Engineer: The target is a SmpA/OmlA domain-containing lipoprotein from Rhodocyclales, possibly just one domain of it, and the binder is a nanobody.

Target sequence: MIVVAMFALTACASHGTRFDMADVEAMQPGVTTYDEAVQKLGKPKAQNFAADGSKTVTWIYATALGARGTKIAFDKDGKMVRIMSKVE

Starting nanobody: QVQLQESGGGLVQAGGSLRLSCAASGSIGSILSMGWYRQAPGKEREFVATILSGGETDYADSVKGRFTISRDNAKNTVYLQMNSLKPEDTAVYYCAVDVLYRDSGVIIQDYWGQGTQVTVSS

The two are predicted to dock like this:
């Protein structure tokens, strides 16, 4: 039991790239680009594209102690529109 | 998983009001946001309003000042109060929620209702 629990903790140190929610909250609608968001938040977990060329993009950073995540909408020109969801 | 049931749509004269409700049920994880979208005939679905779990709200420019989103966390229900309705508001209104699940990896999953018709006559 103890060995399995210690191994599990070391094997599952993190999922995704670590990012700060402060960087998400600093993003500016109409100004912040998708590329800038990737530079700040890392590789996204998922993207969902709409027919008009817009998309929603999800970032997750998860550890054994918790999860941090956000889903952000970007318009067809790659500009941030709104924060759809966040959790920390 | 999660099932959404919209209600409160109908026919109303321009200048009138309607209140939409959307109740979430099923195996509900942590609801991160609830929102409303609409789709008029021949048009793409568009954002109307959203409310985050922390209480933050956002609205489409075309509805600001006329529509108000609110939620009742105890009932897992979101409301859209629509005032000063215009014929241009005629659409099928869809409820959508984002839910966090931790069980099979950490994911954010969206769920959508079947929609409720709002018709605004001149």
């Amino acid at each position: 039991m103890i060995v399995v629990a210690m191994f599990a903790l070391t094997a599952c140190a993190s999922h995704g790239t670590r990012f700060d929610m402060a960087d998400v909250e600093a993003m500016q609608p109409g100004v912040t680009t998708y590329d800038e968001a990737v530079q700040k938040l890392g590789k996204p977990k998922a993207q969902n594209f709409a027919a008009d060329g817009s998309k929603t993009v999800t970032w997750i950073y998860a550890t054994a102690l918790g999860a941090r995540g956000t889903k952000i909408a970007f318009d067809k020109d790659g500009k941030m529109v709104r924060i759809m969801s966040k959790v920390e | 998983q999660v099932q959404l049931q919209e209600s409160g749509g109908g026919l109303v004269q321009a200048g009138g009001s309607l209140r939409l409700s959307c109740a979430a049920s099923g195996s509900i994880g942590s609801i991160l946001s609830m929102g409303w979208y609409r789709q008029a005939p021949g048009k793409e679905r568009e954002f109307v309003a959203t409310i985050l779990s922390g209480g933050e709200t956002d609205y489409a420019d075309s509805v600001k000042g006329r529509f108000t989103i609110s939620r009742d966390n105890a009932k897992n229900t979101v409301y859209l109060q629509m005032n000063s309705l215009k014929p241009e508001d005629t659409a099928v209104y869809y409820c959508a929620v984002d839910v966090l699940y931790r069980d099979s990896g950490v994911i954010i999953q969206d769920y959508w209702g079947q929609g409720t018709q709002v018709t605004v006559s001149s």

How does this design sit on the target?

Analyst: Every structure and binding outcome here is predicted rather than measured. Numbering runs sequentially along each chain, not by an antibody scheme.

In the nanobody's CDR1, Leu32 lies against target Ser85 and Val87, while Ser33 hydrogen-bonds to target Ser85 and the backbone of Met84. In CDR2, Glu56 and Asp58 form salt bridges with target Lys86 and Arg82, respectively. In CDR3, Asp98 pairs with target Lys71 and hydrogen-bonds to Ser85, Leu100 covers target Val87, Val106 meets target Ile60, Ala62 and Ala67, and Ile108 rests on target Thr58. From the framework, Phe47 leans on target Arg82, and Glu44 sits near the similarly charged target Asp52.

Engineer: All swaps are in the nanobody, and each variant is compared with the baseline, the best design so far. What does Leu100→Gln/Arg102→Ser do?

Analyst: Leu100 covers target Val87, and Arg102 only grazes target Gly66 and Ala67. The variant is predicted to bind far more weakly, with no reliable pose. A polar amide may be a poor partner for valine's methyl groups, though the two swaps cannot be separated.

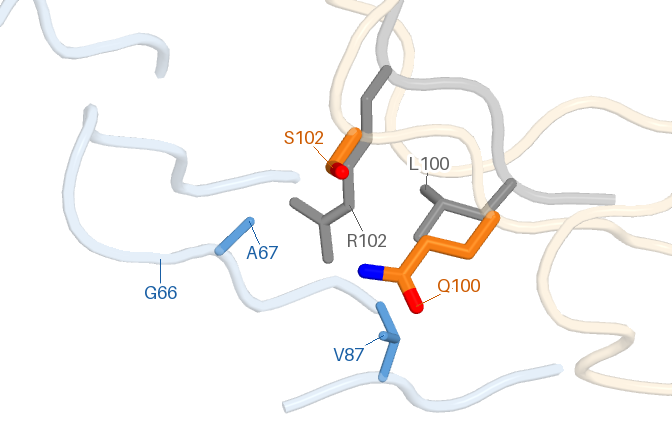
Leu100→Gln/Arg102→Ser near target Gly66, Ala67 and Val87, with old side chains gray, new ones orange and target residues blue. These views use one predicted model apiece and draw its polar contacts as dashes; the description keeps to bonds found in a majority of the models.

Engineer: How about Leu32→Lys/Asp98→Ser/Asp110→Met?

Analyst: Leu32 touches target Ser85 and Val87, Asp98 bonds to target Lys71 and Ser85, and Asp110 brushes that same lysine. Computed binding goes down sharply, and the nanobody's placement becomes uncertain. Removing two acids and adding a lysine probably suits this positively charged surface badly.

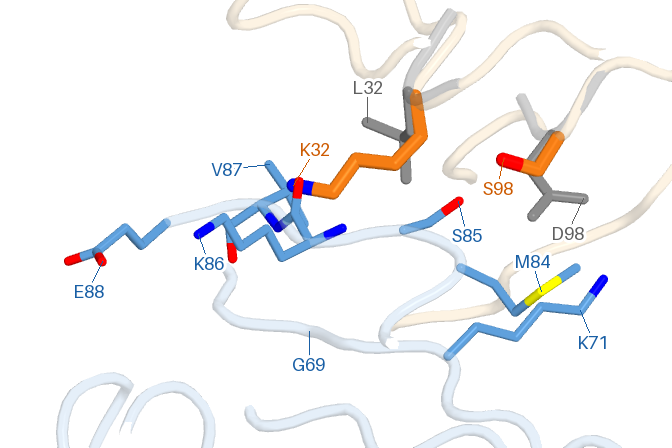
Asp98→Ser and Leu32→Lys, laid onto the baseline pose, with target Lys71, Ser85 and Val87.

Engineer: And Gly54→Asp/Leu100→Phe/Arg102→Thr?

Analyst: Gly54 has no lasting contact, Leu100 sits on target Val87, and Arg102 skims target Gly66 and Ala67. This variant ranks higher and becomes the baseline. Asp54 forms a salt bridge with target Lys86, Phe100 keeps the contact with target Val87, and Thr102 makes no steady contact. The new charge pair is a plausible cause, but the larger nonpolar ring could also contribute.

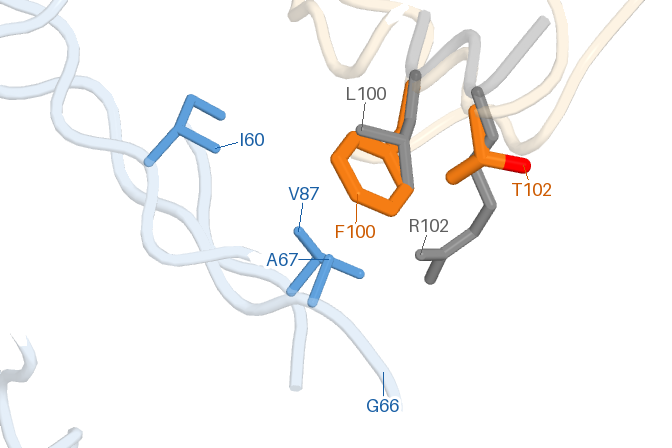
Leu100→Phe and Arg102→Thr with target Ile60, Gly66, Ala67 and Val87.

Engineer: What happens with Leu32→Asn/Leu52→Tyr?

Analyst: Leu32 rests on target Ser85 and Val87, and in this baseline Leu52 lies along target Lys86. The pair is predicted to bind much worse, and no dependable pose emerges. Asparagine gives up nonpolar surface and tyrosine adds bulk, so either might disturb the fit against this target strand.

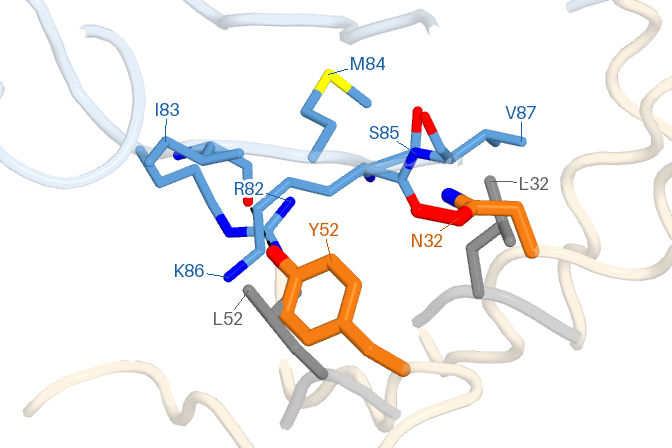
Leu32→Asn/Leu52→Tyr beside target residues Arg82 through Val87.

Engineer: What about Ser33→Thr/Leu52→Pro/Phe100→Val?

Analyst: Ser33 hydrogen-bonds to target Met84 and Ser85, Leu52 touches target Lys86, and Phe100 covers target Val87. The variant ranks far lower, with contacts too uncertain to read. Threonine keeps a hydroxyl but may crowd the site, proline could distort CDR2, and valine has less reach than phenylalanine.

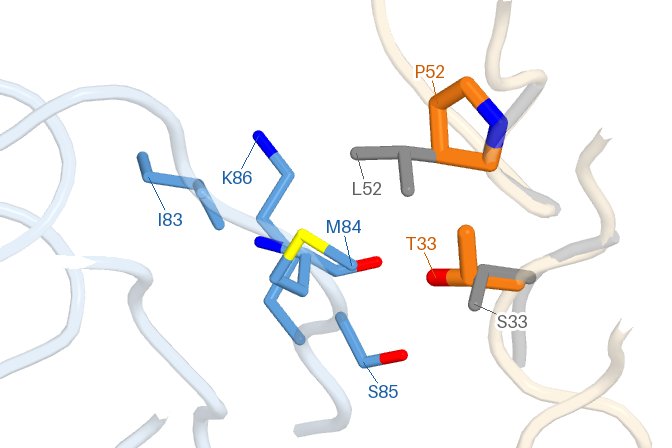
Ser33→Thr and Leu52→Pro, laid onto the baseline pose, with target Ile83 through Lys86.

Engineer: How does Asp58→Gly/Phe100→Trp/Asp110→Asn fare?

Analyst: Asp58 pairs with target Arg82, Phe100 meets target Val87, and Asp110 lightly touches target Lys71. Computed binding drops steeply, leaving no trustworthy arrangement. Tryptophan may be too large here, and losing two negative charges could reduce attraction to the target's basic residues.

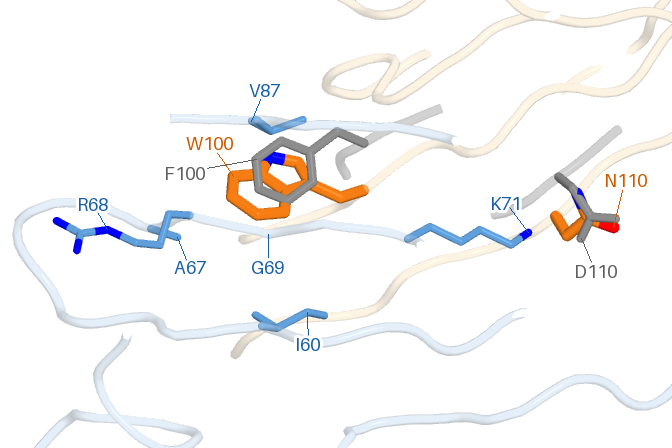
Phe100→Trp and Asp110→Asn with target Ile60, Ala67, Lys71 and Val87.

Engineer: And Asp98→Asn/Phe100→Leu?

Analyst: Asp98 lies against target Lys71 and Ser85, with a salt bridge to the first and a hydrogen bond to the second. Phe100 sits on target Val87. The variant is predicted to bind far more weakly and cannot be placed with confidence. Leucine at 100 is compatible with the starting pose, so suspicion falls mainly on Asn98, which has roughly aspartate's shape without its charge.

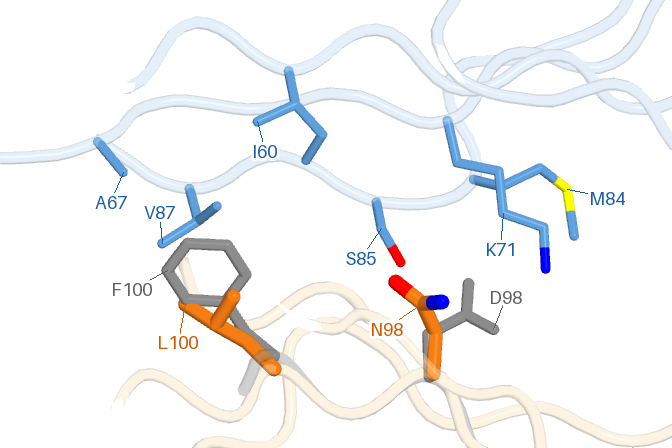
Asp98→Asn/Phe100→Leu, laid onto the baseline pose, with target Lys71, Ser85 and Val87.

Engineer: What comes of Leu32→Met/Leu52→Ile?

Analyst: Leu32 contacts target Ser85 and Val87, and Leu52 contacts target Lys86 between them. It ranks much lower, without a settled pose. Both replacements are nonpolar and close to leucine in size, which suggests that exact shape matters at one or both positions.

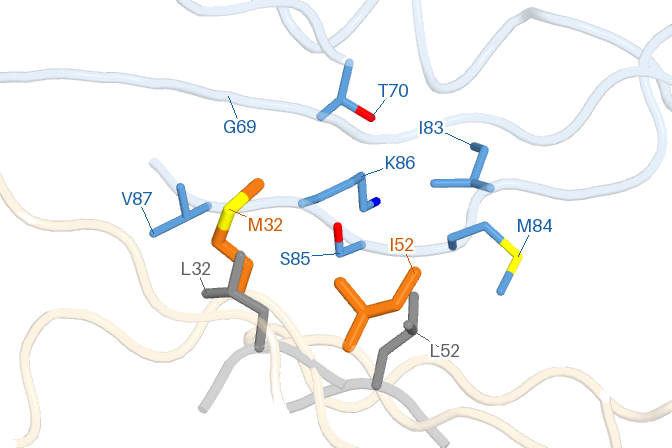
Leu32→Met/Leu52→Ile with target Met84, Ser85, Lys86 and Val87.

Engineer: Suppose the swaps are Ser33→Asp/Leu52→Gly/Glu56→Val?

Analyst: Ser33 bonds to target Met84 and Ser85. Leu52 and Glu56 both engage target Lys86, though Glu56 also sits near the negative target Glu25. Computed binding goes down a long way, and the pose is unresolved. Any relief of that repulsion is probably outweighed by lost packing and charge pairing at the lysine, or by putting a charge against the target's backbone.

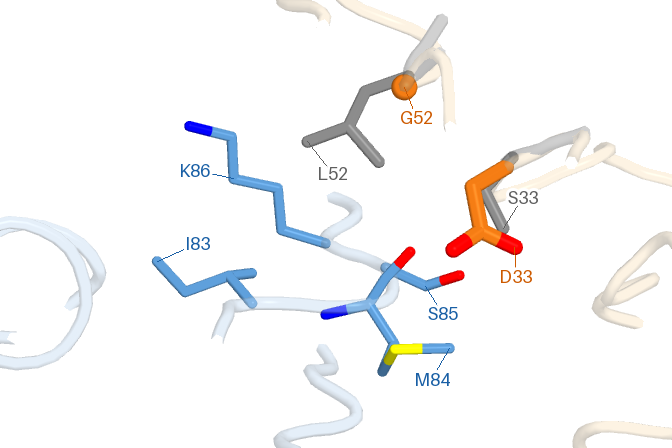
Ser33→Asp and Leu52→Gly, laid onto the baseline pose, with target Ile83 through Lys86.

Engineer: What does Thr50→Val/Ile108→Ser give?

Analyst: Thr50 just reaches target Arg82 and Met84, while Ile108 nestles against target Thr58, Ile60 and Thr70. This one is predicted to bind far worse, with no clear placement. Valine is about threonine's size, so the likelier cause is that a small, polar serine cannot fill the space Ile108 occupies.

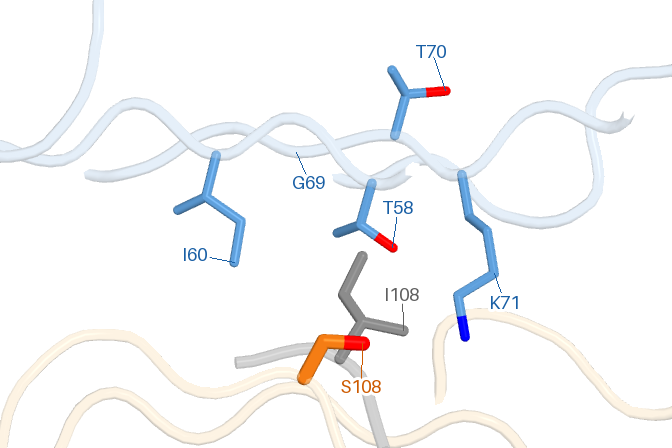
Ile108→Ser with target Thr58, Ile60 and Thr70.

Engineer: And Ser33→Gln alone?

Analyst: Ser33 hydrogen-bonds to target Ser85 and the backbone of target Met84. The variant ranks far lower and has no reliable pose. Here the loss belongs to a single swap. Glutamine can form hydrogen bonds too, but it is probably too long for a spot so close to the target strand.

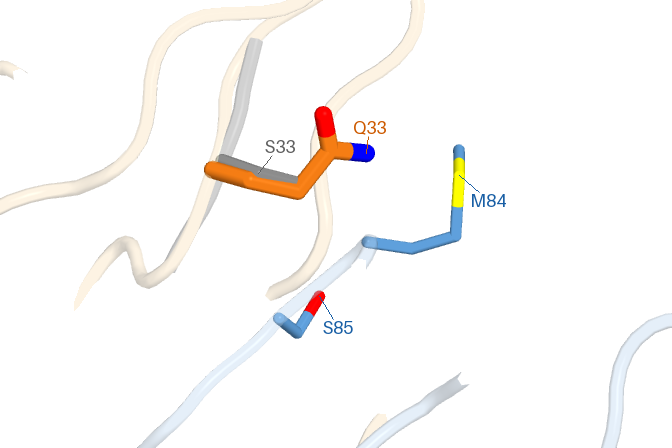
Ser33→Gln with target Met84 and Ser85.

Engineer: How about Leu32→Met/Asp98→Arg?

Analyst: Leu32 lies on target Ser85 and Val87, and Asp98 engages target Lys71 and Ser85. Computed binding falls heavily, and no convincing complex forms. Arginine would put a positive charge beside the lysine, likely replacing attraction with repulsion. Met32 also appears in an earlier losing variant, so it may share the blame.

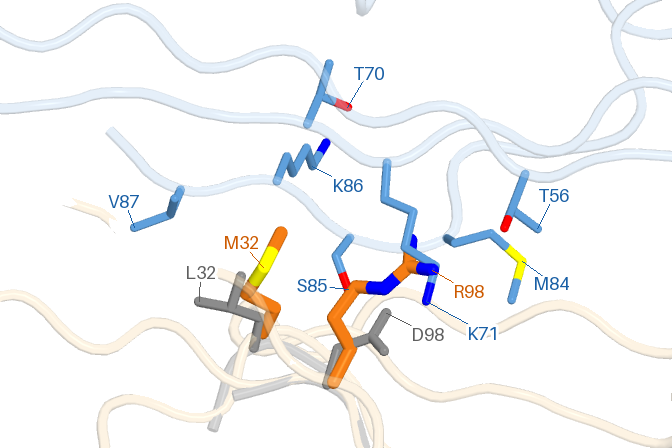
Leu32→Met/Asp98→Arg, laid onto the baseline pose, with target Lys71, Ser85 and Val87.

Engineer: What happens with Thr50→Ile/Asp58→Ala?

Analyst: Thr50 grazes target Arg82 and Met84, and Asp58 forms a salt bridge with that arginine. The variant ranks about the same, so the baseline stays. Ile50 and Leu52 now press against target Met84, while Ala58 hardly reaches target Arg82 and Asp98 loses its packing against target Lys71. Added nonpolar contact may offset the lost salt bridge, or that bridge may simply contribute little.

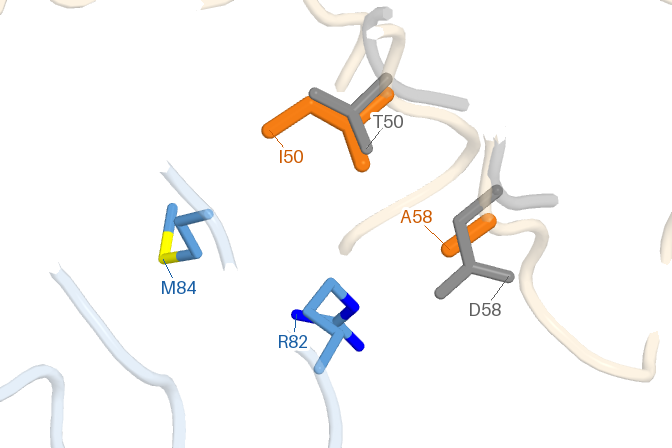
Thr50→Ile/Asp58→Ala with target Arg82 and Met84.

Engineer: And Leu32→Asp/Ser33→Thr?

Analyst: Leu32 covers target Ser85 and Val87, next to Ser33's hydrogen bonds with target Met84 and Ser85. The nanobody is predicted to bind much more weakly, and its position is uncertain. Burying a carboxylate against valine is likely costly, and threonine's extra methyl group could interfere with the neighboring bonds.

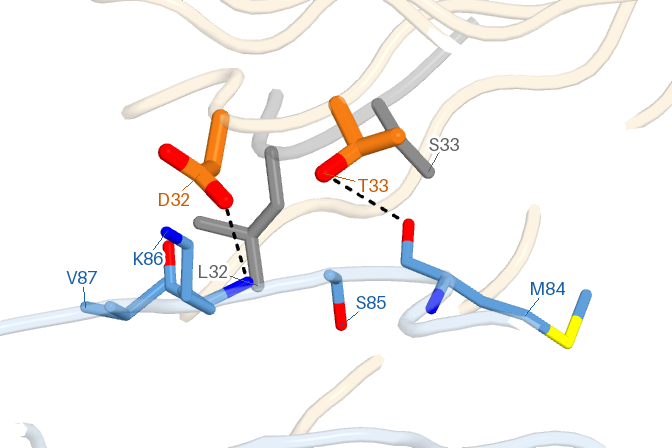
Leu32→Asp/Ser33→Thr with target Met84 through Val87.

Engineer: What about Ser30→Arg?

Analyst: Ser30, in CDR1, has no consistent contact with the target. Computed binding goes up, and Arg30 joins the baseline. It lies against target Val87, so the gain probably comes from reach: arginine's long side chain offers a hydrocarbon stretch that can meet a surface serine cannot.

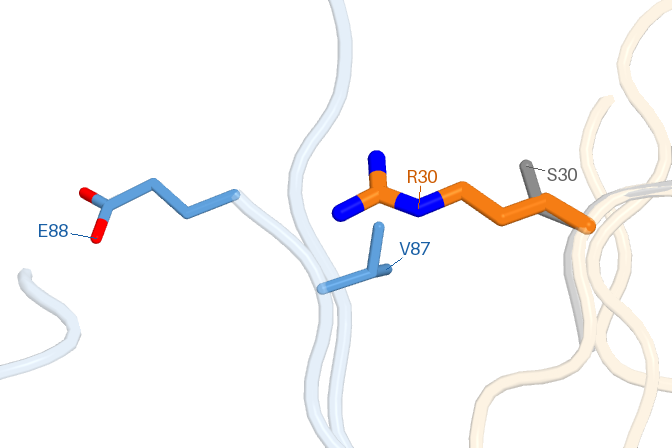
Ser30→Arg with target Val87 and Glu88.

Engineer: How does Thr50→Arg/Asp54→Glu/Phe100→Tyr compare?

Analyst: In this baseline Thr50 has no steady contact, Asp54 pairs with target Lys86, and Phe100 rests on target Val87. The variant is predicted to bind worse and is set aside. Glu54 and Tyr100 preserve those contacts, Arg50 hydrogen-bonds to the backbone of target Ile83, and Phe47 gains contact with target Met84. However, Arg30 loses its packing against target Val87, as does Leu52 against target Lys86. The larger side chains may shift the nanobody enough to cost more than they add.

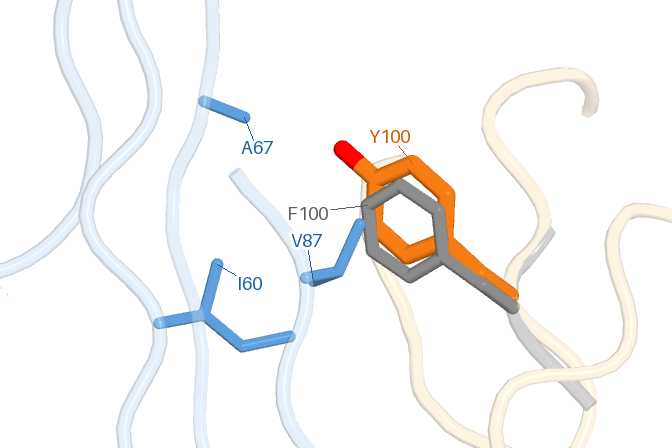
Phe100→Tyr with target Ile60, Ala67 and Val87.

Engineer: And Thr102→Arg/Val106→Pro?

Analyst: Thr102 has no regular partner, and Val106 touches target Ile60 and Ala62. This variant is predicted to bind more tightly, and both swaps are carried forward. Arg102 hydrogen-bonds to the backbone of target Thr63 and lies against target Gly66. Pro106 keeps valine's contacts, adds target His15, and makes a hydrogen bond through its own backbone to target Lys45. Leu32 also gains target Lys86, and Phe100 gains target Ala67. Arg102 makes only glancing contact in the starting design, so proline may be holding CDR3 in a more useful shape, though neither swap is tested alone.

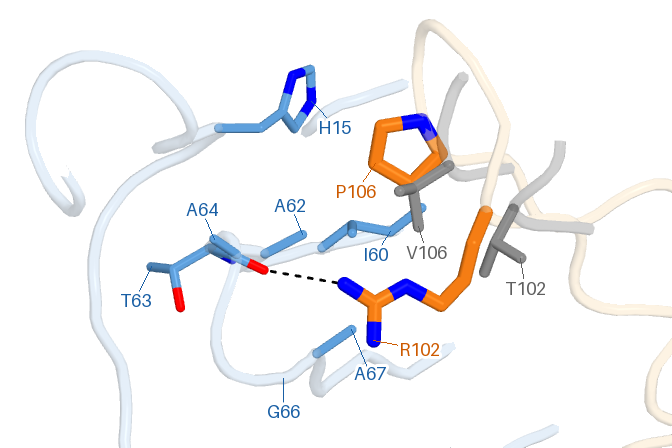
Thr102→Arg/Val106→Pro with target His15, Ile60, Ala62, Thr63 and Gly66.

Engineer: What does Ile107→Ala do?

Analyst: Ile107 only brushes target Ile60. Computed binding is essentially unchanged, and the baseline keeps isoleucine. Ala107 makes the same faint contact, suggesting that this side chain contributes little to the interface.

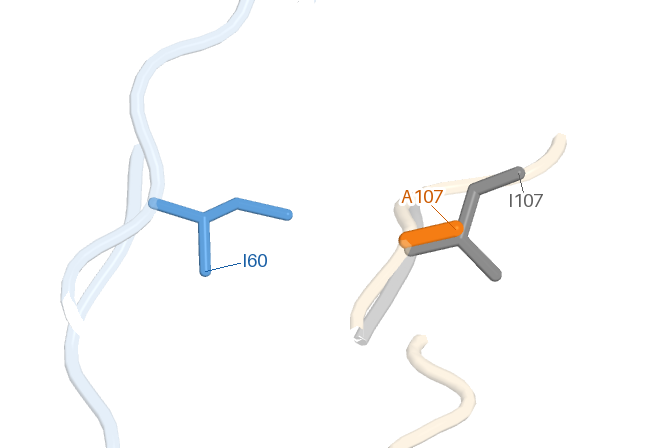
Ile107→Ala with target Ile60.

Engineer: Which design is best overall?

Analyst: It is the starting nanobody with Ser30→Arg/Gly54→Asp/Leu100→Phe/Val106→Pro, position 102 having returned to arginine. It is predicted to bind far more tightly than the start, with a confidently modelled interface in which Arg30 also hydrogen-bonds to the backbone of target Glu88.

Final sequence: QVQLQESGGGLVQAGGSLRLSCAASGSIGRILSMGWYRQAPGKEREFVATILSDGETDYADSVKGRFTISRDNAKNTVYLQMNSLKPEDTAVYYCAVDVFYRDSGPIIQDYWGQGTQVTVSS

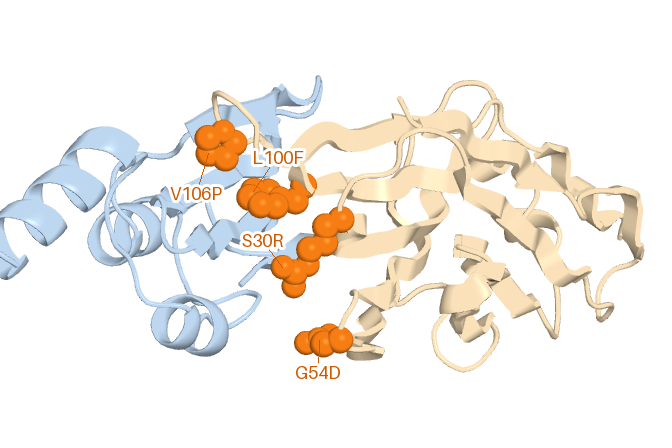
The whole final complex, with the target pale blue, the binder pale orange and side chains that differ from the start as orange spheres.

Engineer: So what does this target want from a binder?

Analyst: The predictions favor a close fit along the target strand from Met84 to Val87. On the binder, that means a small hydrogen-bonding serine at 33, leucines at 32 and 52, and Arg30 and Phe100 against the target's valine. They also favor acids facing the target's lysines: binder Asp98 for Lys71, and binder Asp54 and Glu56 for Lys86. In CDR3, they favor nonpolar Pro106 and Ile108 over the target's Thr58 to Ala62 stretch, with Arg102 reaching the backbone of target Thr63. The evidence is most direct for binder Ser33 and Arg30, while the other preferences are inferred from combined swaps.

There appears to be latitude at binder position 107, and at 58 when isoleucine occupies 50. The predictions argue against enlarging binder Ser33, neutralizing or reversing Asp98, putting small polar or charged groups at the nonpolar contacts, and replacing the two leucines together, even with similar residues.